# Fitting a nanobody to a bacterial transcriptional regulator

The surface we are looking at is mostly loops, edged by a little helix and strand. It belongs to a transcriptional regulator from Phyllobacteriaceae, perhaps just one domain of it, and our binder is a 120-residue nanobody.

Here is the target: MTRVLAALSIALSTLYAPTVFSAELVFVEIKGCVYCIRFDRQMAPAYATSEIGKRVPLRRVDLMRRWPDDLKHVERPPYTPVFILVEDGREIGRFLGYRSPRQFNRDLRLMLQKAPLKLAEHLRSSGGGR

And here is the starting binder: QVQLQESGGGLVQAGGSLRLSCAASGSNFRILFMGWYRQAPGKEREQVAGITSDGSTNYADSVKGRFTISRDNDTVYLQMNSLKPEDTAVYYCAAIVKERSSPFMLSAYWGQGTQVTVSS

Here is the predicted structure of the unmutated complex.
Amino acid sequence: MTRVLAALSIALSTLYAPTVFSAELVFVEIKGCVYCIRFDRQMAPAYATSEIGKRVPLRRVDLMRRWPDDLKHVERPPYTPVFILVEDGREIGRFLGYRSPRQFNRDLRLMLQKAPLKLAEHLRSSGGGR
Amino acid sequence: QVQLQESGGGLVQAGGSLRLSCAASGSNFRILFMGWYRQAPGKEREQVAGITSDGSTNYADSVKGRFTISRDNDTVYLQMNSLKPEDTAVYYCAAIVKERSSPFMLSAYWGQGTQVTVSS
Repeated sequence: MTRVLAALSIALSTLYAPTVFSAELVFVEIKGCVYCIRFDRQMAPAYATSEIGKRVPLRRVDLMRRWPDDLKHVERPPYTPVFILVEDGREIGRFLGYRSPRQFNRDLRLMLQKAPLKLAEHLRSSGGGR
Repeated sequence: QVQLQESGGGLVQAGGSLRLSCAASGSNFRILFMGWYRQAPGKEREQVAGITSDGSTNYADSVKGRFTISRDNDTVYLQMNSLKPEDTAVYYCAAIVKERSSPFMLSAYWGQGTQVTVSS
């Protein structure tokens, strides 16, 4: 499991478009947002090392920068922070704001419970053979 | 709720200057960031300049040294010097605000845009 390889795979996908199904938790932030900073201190490190965070990596998108082309089917929120679960460029769900690790983990769990079968199978699979 | 109104666009010859203004109005808000964005025909919207409530600024590489963003209370300005035909676009103001009714998050607002046309 290497974060560098995942980043390189994203960079190379425009050349030959591999058929890897993937899911990400899009963290819509802005620089200097106090609620974003609180998330970074309280939750982001734990998420990054968690089992769910390894399978559904955190992706940071600045609300006030150009919206990524691969998220063209995901509506840019009028708020920050917003957490958007995305699979293969499609939004599964989102929740607004960051208050605490307890609130974040509750909202994330509720969102994952409603996830489509394909994402649920991805999350049940072991790291190998994914 | 916040409203943003841009003004100051127009037609100008290459090498000329324009000054854009954007006034924020509404009640029960505090502006944390204001910025200028532009969209040329057939292209995607891009950030031009931004200013935070502490006065820190940032600029797109394509405009550094030619454009200056500044702020006076709830009004932001973009001074555009040494204009080039490639600066032709609709310019949009944007703001990030803290509203009292929305705890644990900040709200983003956009203006309706003002046309800037630079002739060669």

Numbering runs sequentially along each chain, without an antibody scheme. Every structure and every change in binding you will meet is a computer prediction, and none has been measured.

At the start, the binder's third binding loop, CDR3, lies across target Cys33, Tyr35, Pro78 to Thr80 and Leu96 to Arg99. Nearby, binder Tyr37, Ile96 and Trp110 gather around target Met64. We compare each design with the best so far, which we call the baseline.

## 1. Binder positions 98 and 107

We change lysine 98 to glutamate and serine 107 to phenylalanine, and the predicted outcome is a greatly destabilized complex. In the baseline, Lys98 grazes target Tyr35 and Ser107 rests against target Tyr79. Now there is no reliable pose to inspect. The reversed charge, the added bulk or both could be responsible, and we keep neither.

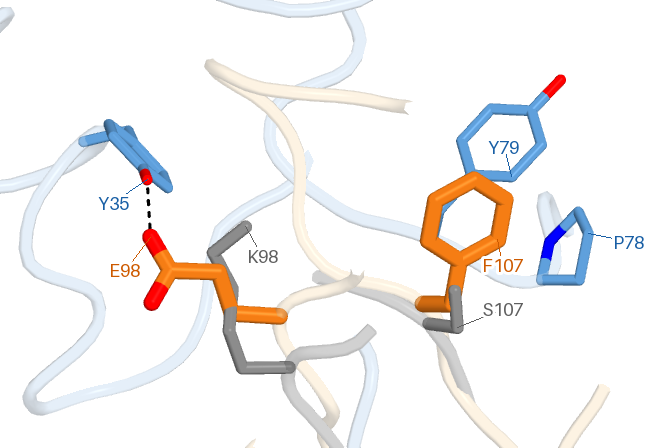
Lysine 98 to glutamate and serine 107 to phenylalanine near target Tyr35, Pro78 and Tyr79, with old side chains gray, new ones orange and target residues blue. Dashes in these pictures mark polar contacts in a single prediction; the text counts only contacts that most of the models share.

## 2. Binder positions 105 and 107

Changing methionine 105 to alanine and serine 107 to glutamine should make binding weaker. Met105 spans target Tyr79, Leu96 and Gly97, while alanine reaches only Leu96. Gln107 stays against Tyr79 and adds a hydrogen bond to the target's Pro78 backbone, and binder Phe104 picks up Gly97. Lost nonpolar packing may outweigh those gains, though we cannot separate the replacements. The baseline stands.

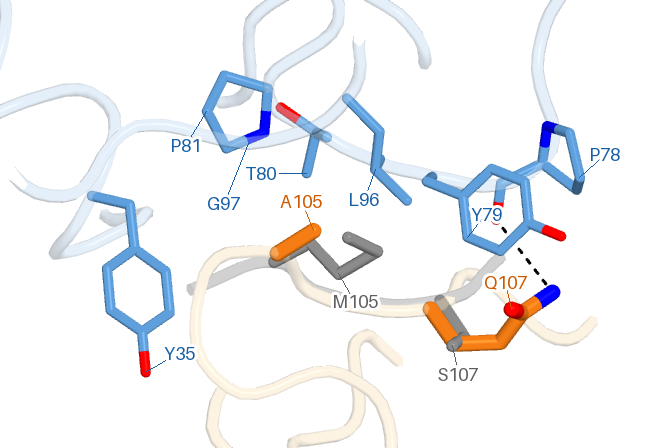
Methionine 105 to alanine and serine 107 to glutamine, with target Pro78, Tyr79, Leu96 and Gly97.

## 3. Binder positions 96 and 106

For isoleucine 96 to leucine with leucine 106 to phenylalanine, the predicted outlook is strongly negative. Ile96 normally sits against target Ile30 and Met64. Leu106 touches target Cys33, Tyr35 and Thr80, and its backbone hydrogen-bonds to that of Thr80. Both replacements stay hydrophobic, yet no dependable pose emerges, which suggests a problem of shape. We drop the pair.

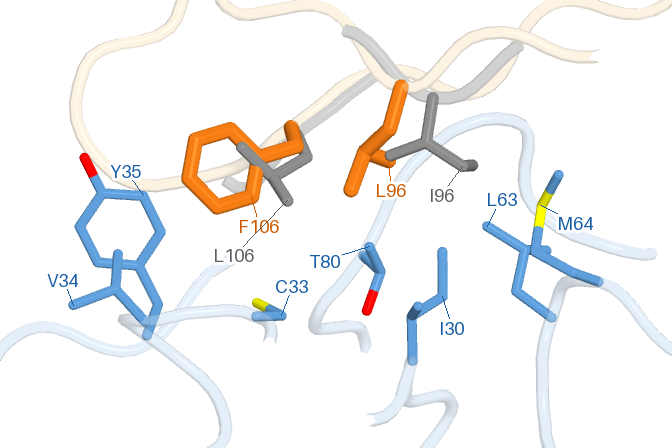
Isoleucine 96 to leucine and leucine 106 to phenylalanine, with target Ile30, Cys33, Tyr35, Met64 and Thr80.

## 4. Binder positions 33 and 104

Phenylalanine 33 to methionine with phenylalanine 104 to leucine gives a worse predicted binder. Position 33 trades a glancing contact with target Met64 for packing against Ile30. Leu104 keeps the contact with target Arg99 and the backbone bond to Tyr98, and adds Gly97. These contacts don't explain the decline, and both rings stay in the baseline.

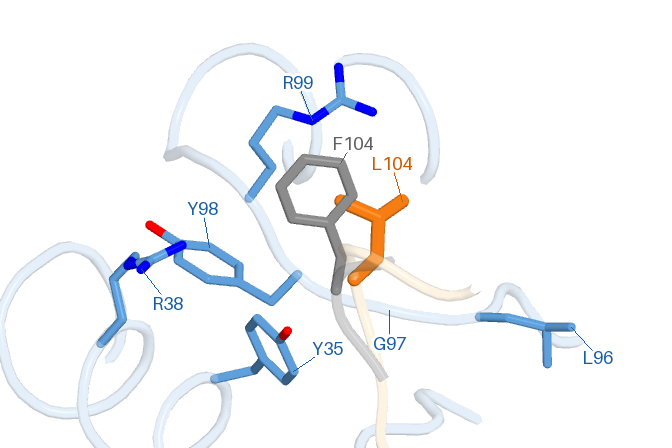
Phenylalanine 104 to leucine beside target Gly97, Tyr98 and Arg99.

## 5. Binder position 98

Under lysine 98 to tryptophan, predicted binding is much worse. Lysine only brushes target Tyr35, yet this replacement alone leaves no credible pose. Perhaps the rigid ring doesn't fit, or the loop needs lysine's charge. A light contact, then, need not mark a free position. Lysine stays.

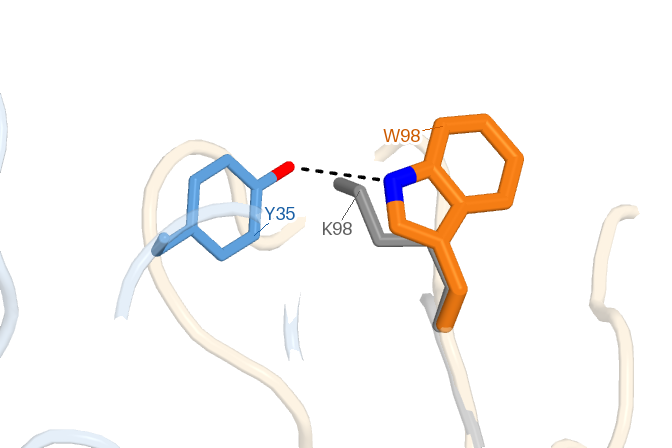
Lysine 98 to tryptophan next to target Tyr35.

## 6. Binder position 106

We alter leucine 106 to phenylalanine alone, and the modelled grip stays about as it was. The ring keeps target Cys33, Tyr35 and the backbone bond to Thr80, trading packing on Thr80 for Val34. Binder Leu32 also meets target Gly32. The baseline is unchanged, but design 3 now looks like a problem with Leu96, alone or in combination.

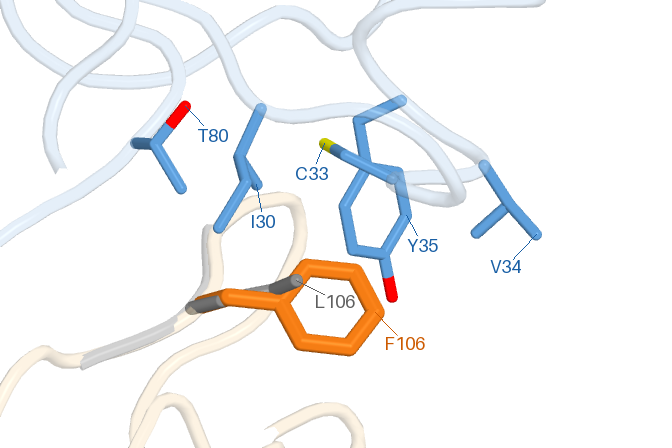
Leucine 106 to phenylalanine among target Cys33, Val34, Tyr35 and Thr80.

## 7. Binder position 94

Alanine 94 to leucine is predicted to destabilize the complex. Alanine scarcely reaches target Met64. Leucine packs against it, but binder Ile96 loses its own contact there. The larger side chain seems to displace a useful neighbor, so we keep alanine.

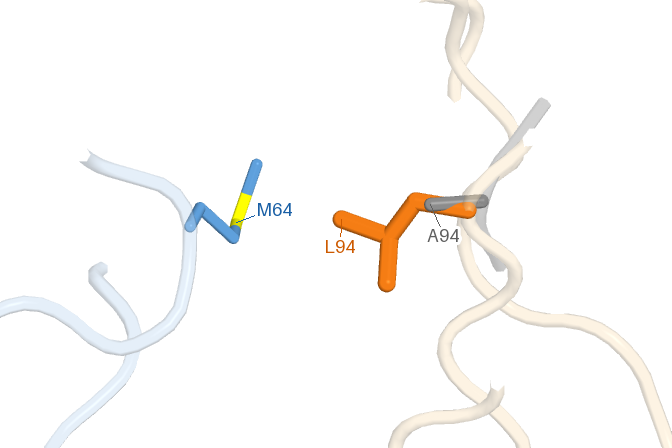
Alanine 94 to leucine beside target Met64.

## 8. Binder positions 105 and 106

Changing methionine 105 to leucine and leucine 106 to valine should make binding tighter. Leu105 keeps target Tyr79, Leu96 and Gly97 and adds Pro81. Val106 gives up packing on Thr80 but retains the backbone bond, along with Cys33 and Tyr35. Elsewhere, binder Phe104 loses its backbone bond to target Tyr98, and Ser107 eases off Tyr79. A better nonpolar fit may compensate, though neither replacement gets the credit alone. This is our new baseline.

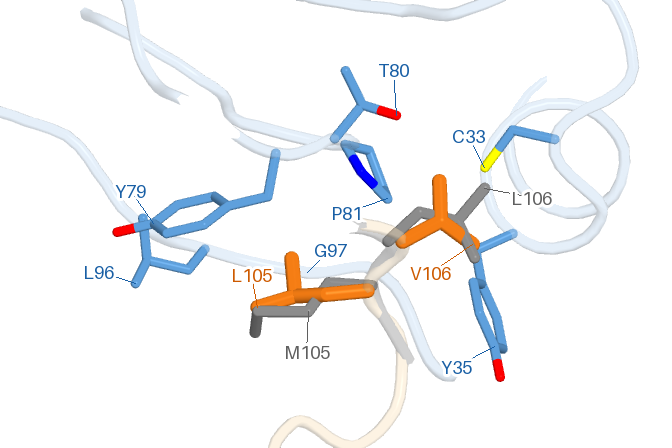
Methionine 105 to leucine and leucine 106 to valine, with target Cys33, Tyr35, Tyr79, Pro81 and Leu96.

## 9. Binder positions 105 and 107

For leucine 105 to asparagine with serine 107 to aspartate, the computed outlook is sharply negative. Leu105 occupies a largely nonpolar patch, and Ser107 skims target Pro78 and Tyr79. With the replacements, no trustworthy pose remains. Burying an amide or a charge without partners is costly, which could be the reason. We keep neither.

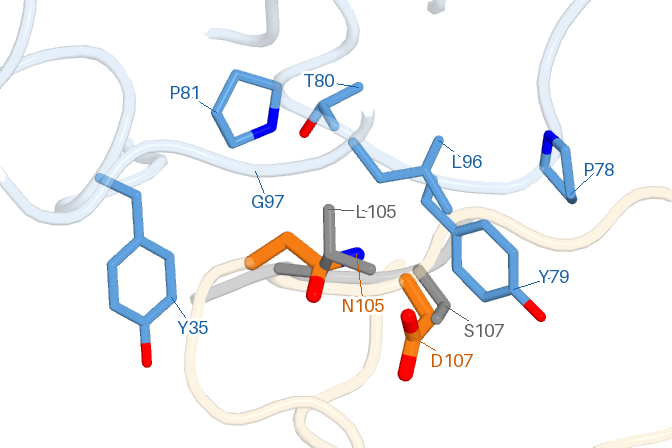
Leucine 105 to asparagine and serine 107 to aspartate, with target Pro78, Tyr79, Pro81 and Leu96.

## 10. Binder positions 98 and 107

Lysine 98 to arginine with serine 107 to asparagine makes a far worse predicted binder. In this baseline, Lys98 packs against target Tyr35, while Ser107 is still at the edge of Pro78 and Tyr79. The new pair finds no convincing pose. Preserving the positive charge is not enough here, although Asn107 could equally be at fault. The baseline holds.

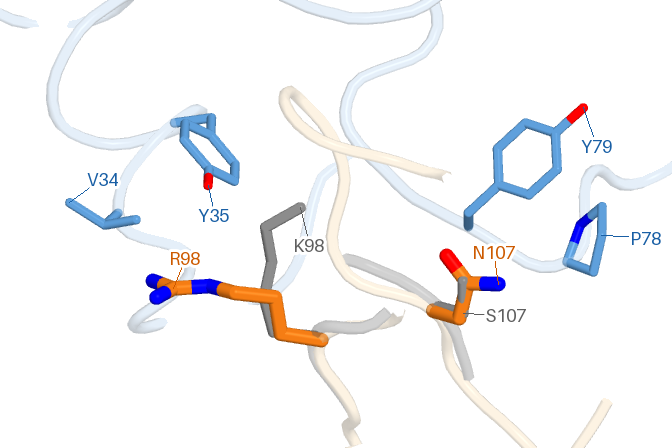
Lysine 98 to arginine and serine 107 to asparagine near target Tyr35, Pro78 and Tyr79.

## 11. Binder position 52

Under threonine 52 to phenylalanine, expected binding is far worse. Neither side chain at this CDR2 position makes lasting contact with the target, so the contacts offer no explanation. The ring may disturb the binder's own loops. Threonine stays.

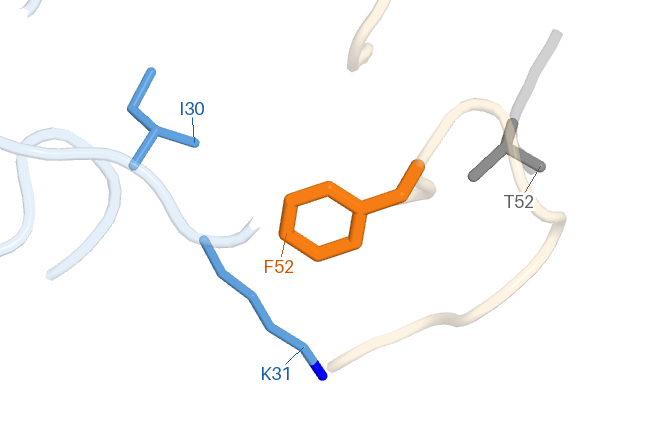
Threonine 52 to phenylalanine, with target Ile30 and Lys31.

## 12. Binder position 96

We alter isoleucine 96 to valine, and the predicted grip tightens. Both touch target Ile30 and Met64, so the partners alone don't tell us why. Valine keeps isoleucine's branch near the backbone, which leucine lacks, and is a carbon smaller, so it may fit more comfortably. Val96 joins the baseline.

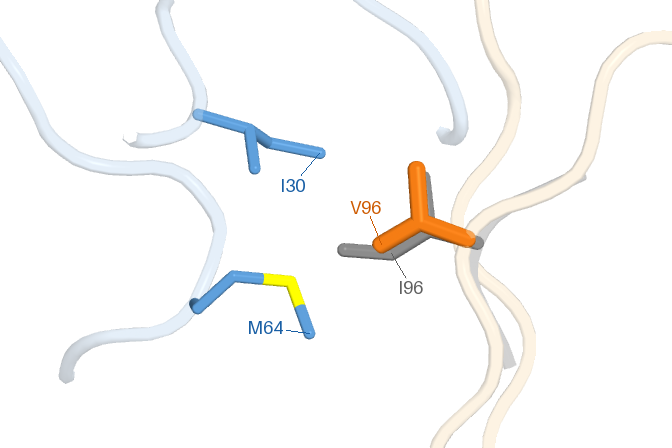
Isoleucine 96 to valine against target Ile30 and Met64.

## 13. Binder positions 105 and 106

Leucine 105 to tryptophan with valine 106 to phenylalanine is predicted to stabilize the complex. Trp105 keeps target Tyr79 and Leu96 but lets go of Pro81 and Gly97. Phe106 adds Val34 to the contacts valine had. Over in CDR1, binder Leu32 gains target Gly32 and Cys33, and binder Phe33 gains Ile30.

The rings may seat the binder so that CDR1 engages more fully. Phe106 made little difference in design 6, so any benefit from it seems to depend on its surroundings. We carry both replacements forward.

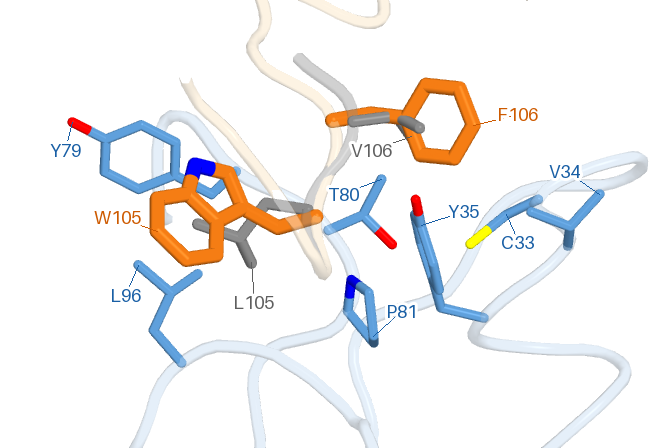
Leucine 105 to tryptophan and valine 106 to phenylalanine, with target Cys33, Val34, Tyr35, Tyr79 and Leu96.

## 14. Binder positions 58 and 98

Changing asparagine 58 to histidine and lysine 98 to serine should make binding much weaker. His58 keeps the packing on target Arg65 and adds a hydrogen bond to it. But Ser98 loses lysine's contact with target Tyr35, and binder Phe104 comes off Tyr35 too. Uncovering that ring is a plausible cause, though we haven't isolated it. We discard both.

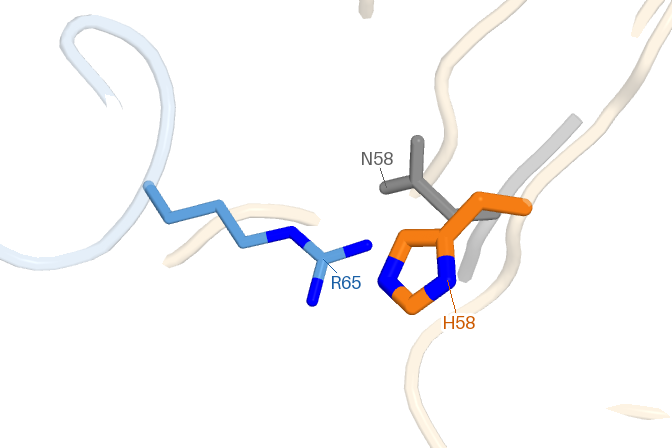
Asparagine 58 to histidine beside target Arg65.

## 15. Binder position 32

For leucine 32 to arginine, the predicted outlook is very unfavorable. Leucine lies against target Gly32 and Cys33, whereas arginine finds no steady partner. Binder Phe33 also loses target Ile30 and Met64, and binder Ala108 stops packing on Pro78. The long, charged side chain appears to unsettle contacts well beyond its own, so leucine stays.

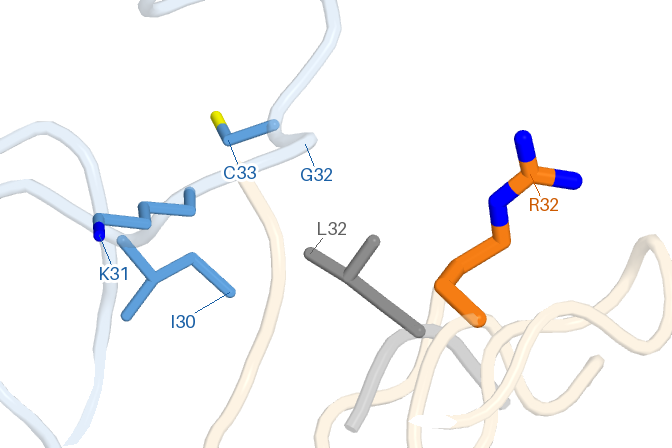
Leucine 32 to arginine near target Ile30, Lys31, Gly32 and Cys33.

## 16. Binder position 31

Isoleucine 31 to valine brings essentially no change in predicted binding. Neither residue holds a contact with the target, and this small trim presumably leaves CDR1 undisturbed. The baseline keeps isoleucine.

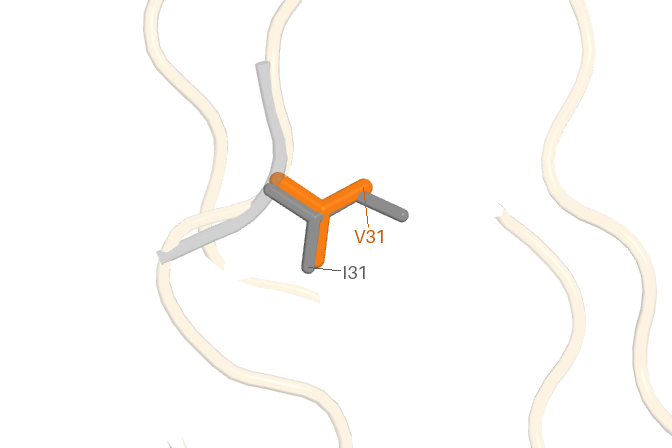
Isoleucine 31 to valine, with no target residue close enough to draw.

## 17. Binder positions 105 and 106

Under tryptophan 105 to tyrosine and phenylalanine 106 to threonine, modelled binding is much worse. Tyr105 keeps target Tyr79 and Leu96. Thr106 loses Val34 but forms extra hydrogen bonds with Thr80, and binder Lys98 gains one to target Tyr35. Meanwhile, binder Leu32 leaves target Gly32 and Cys33, and Phe104 leaves Tyr35. The polar gains apparently cannot repay the lost packing, whichever replacement causes it. We keep neither.

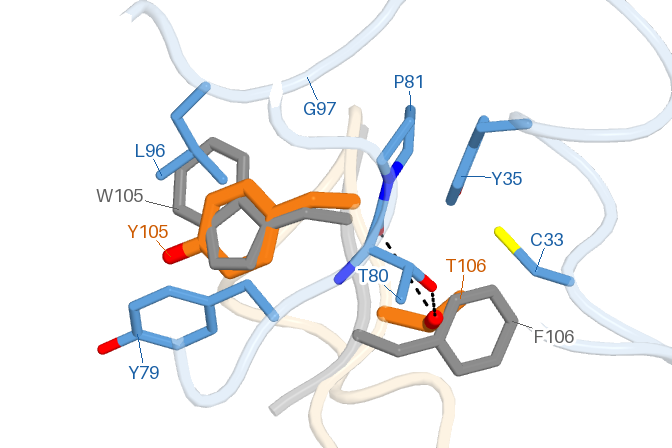
Tryptophan 105 to tyrosine and phenylalanine 106 to threonine, with target Cys33, Tyr35, Tyr79, Thr80 and Leu96.

## What this target wants

Our best is design 13, which differs from the start by isoleucine 96 to valine, methionine 105 to tryptophan and leucine 106 to phenylalanine. It is predicted to bind far better than the starting nanobody, with a confidently modelled interface.

Its sequence is: QVQLQESGGGLVQAGGSLRLSCAASGSNFRILFMGWYRQAPGKEREQVAGITSDGSTNYADSVKGRFTISRDNDTVYLQMNSLKPEDTAVYYCAAVVKERSSPFWFSAYWGQGTQVTVSS

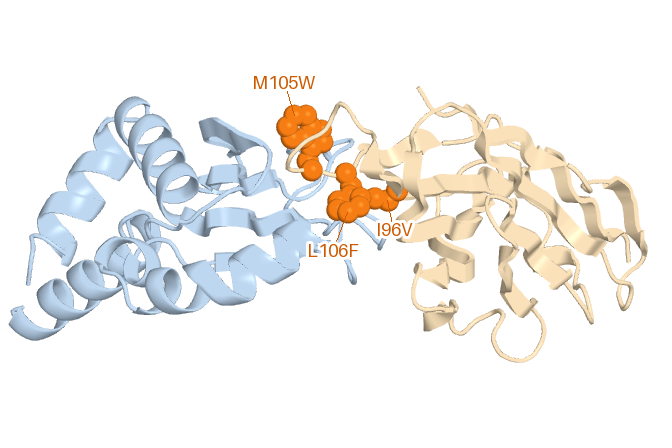
The final complex, with the target pale blue, the binder pale orange and the side chains that differ from the start as orange spheres.

The predictions favor a hydrophobic CDR3, with binder Trp105 on target Tyr79 and Leu96, and Phe106 on Cys33, Val34 and Tyr35. Backbone hydrogen bonds tie binder 104, 106 and 108 to target Tyr98, Thr80 and Pro78. Around target Met64, they favor compact Val96 and small Ala94, alongside binder Tyr37 and Trp110. In CDR1, nonpolar Leu32 and Phe33 cover the target's Ile30 to Cys33 loop.

They also favor keeping Lys98 and Phe104 against target Tyr35, and a small serine at 107. Every design that changes one of these fares worse, though only tryptophan at 98 is tested alone.

What the predictions discourage is bulk at binder 52 or 94, arginine at 32, and pairs that make 105 or 106 small or polar. On this surface, an extra hydrogen bond does not appear to make up for lost packing.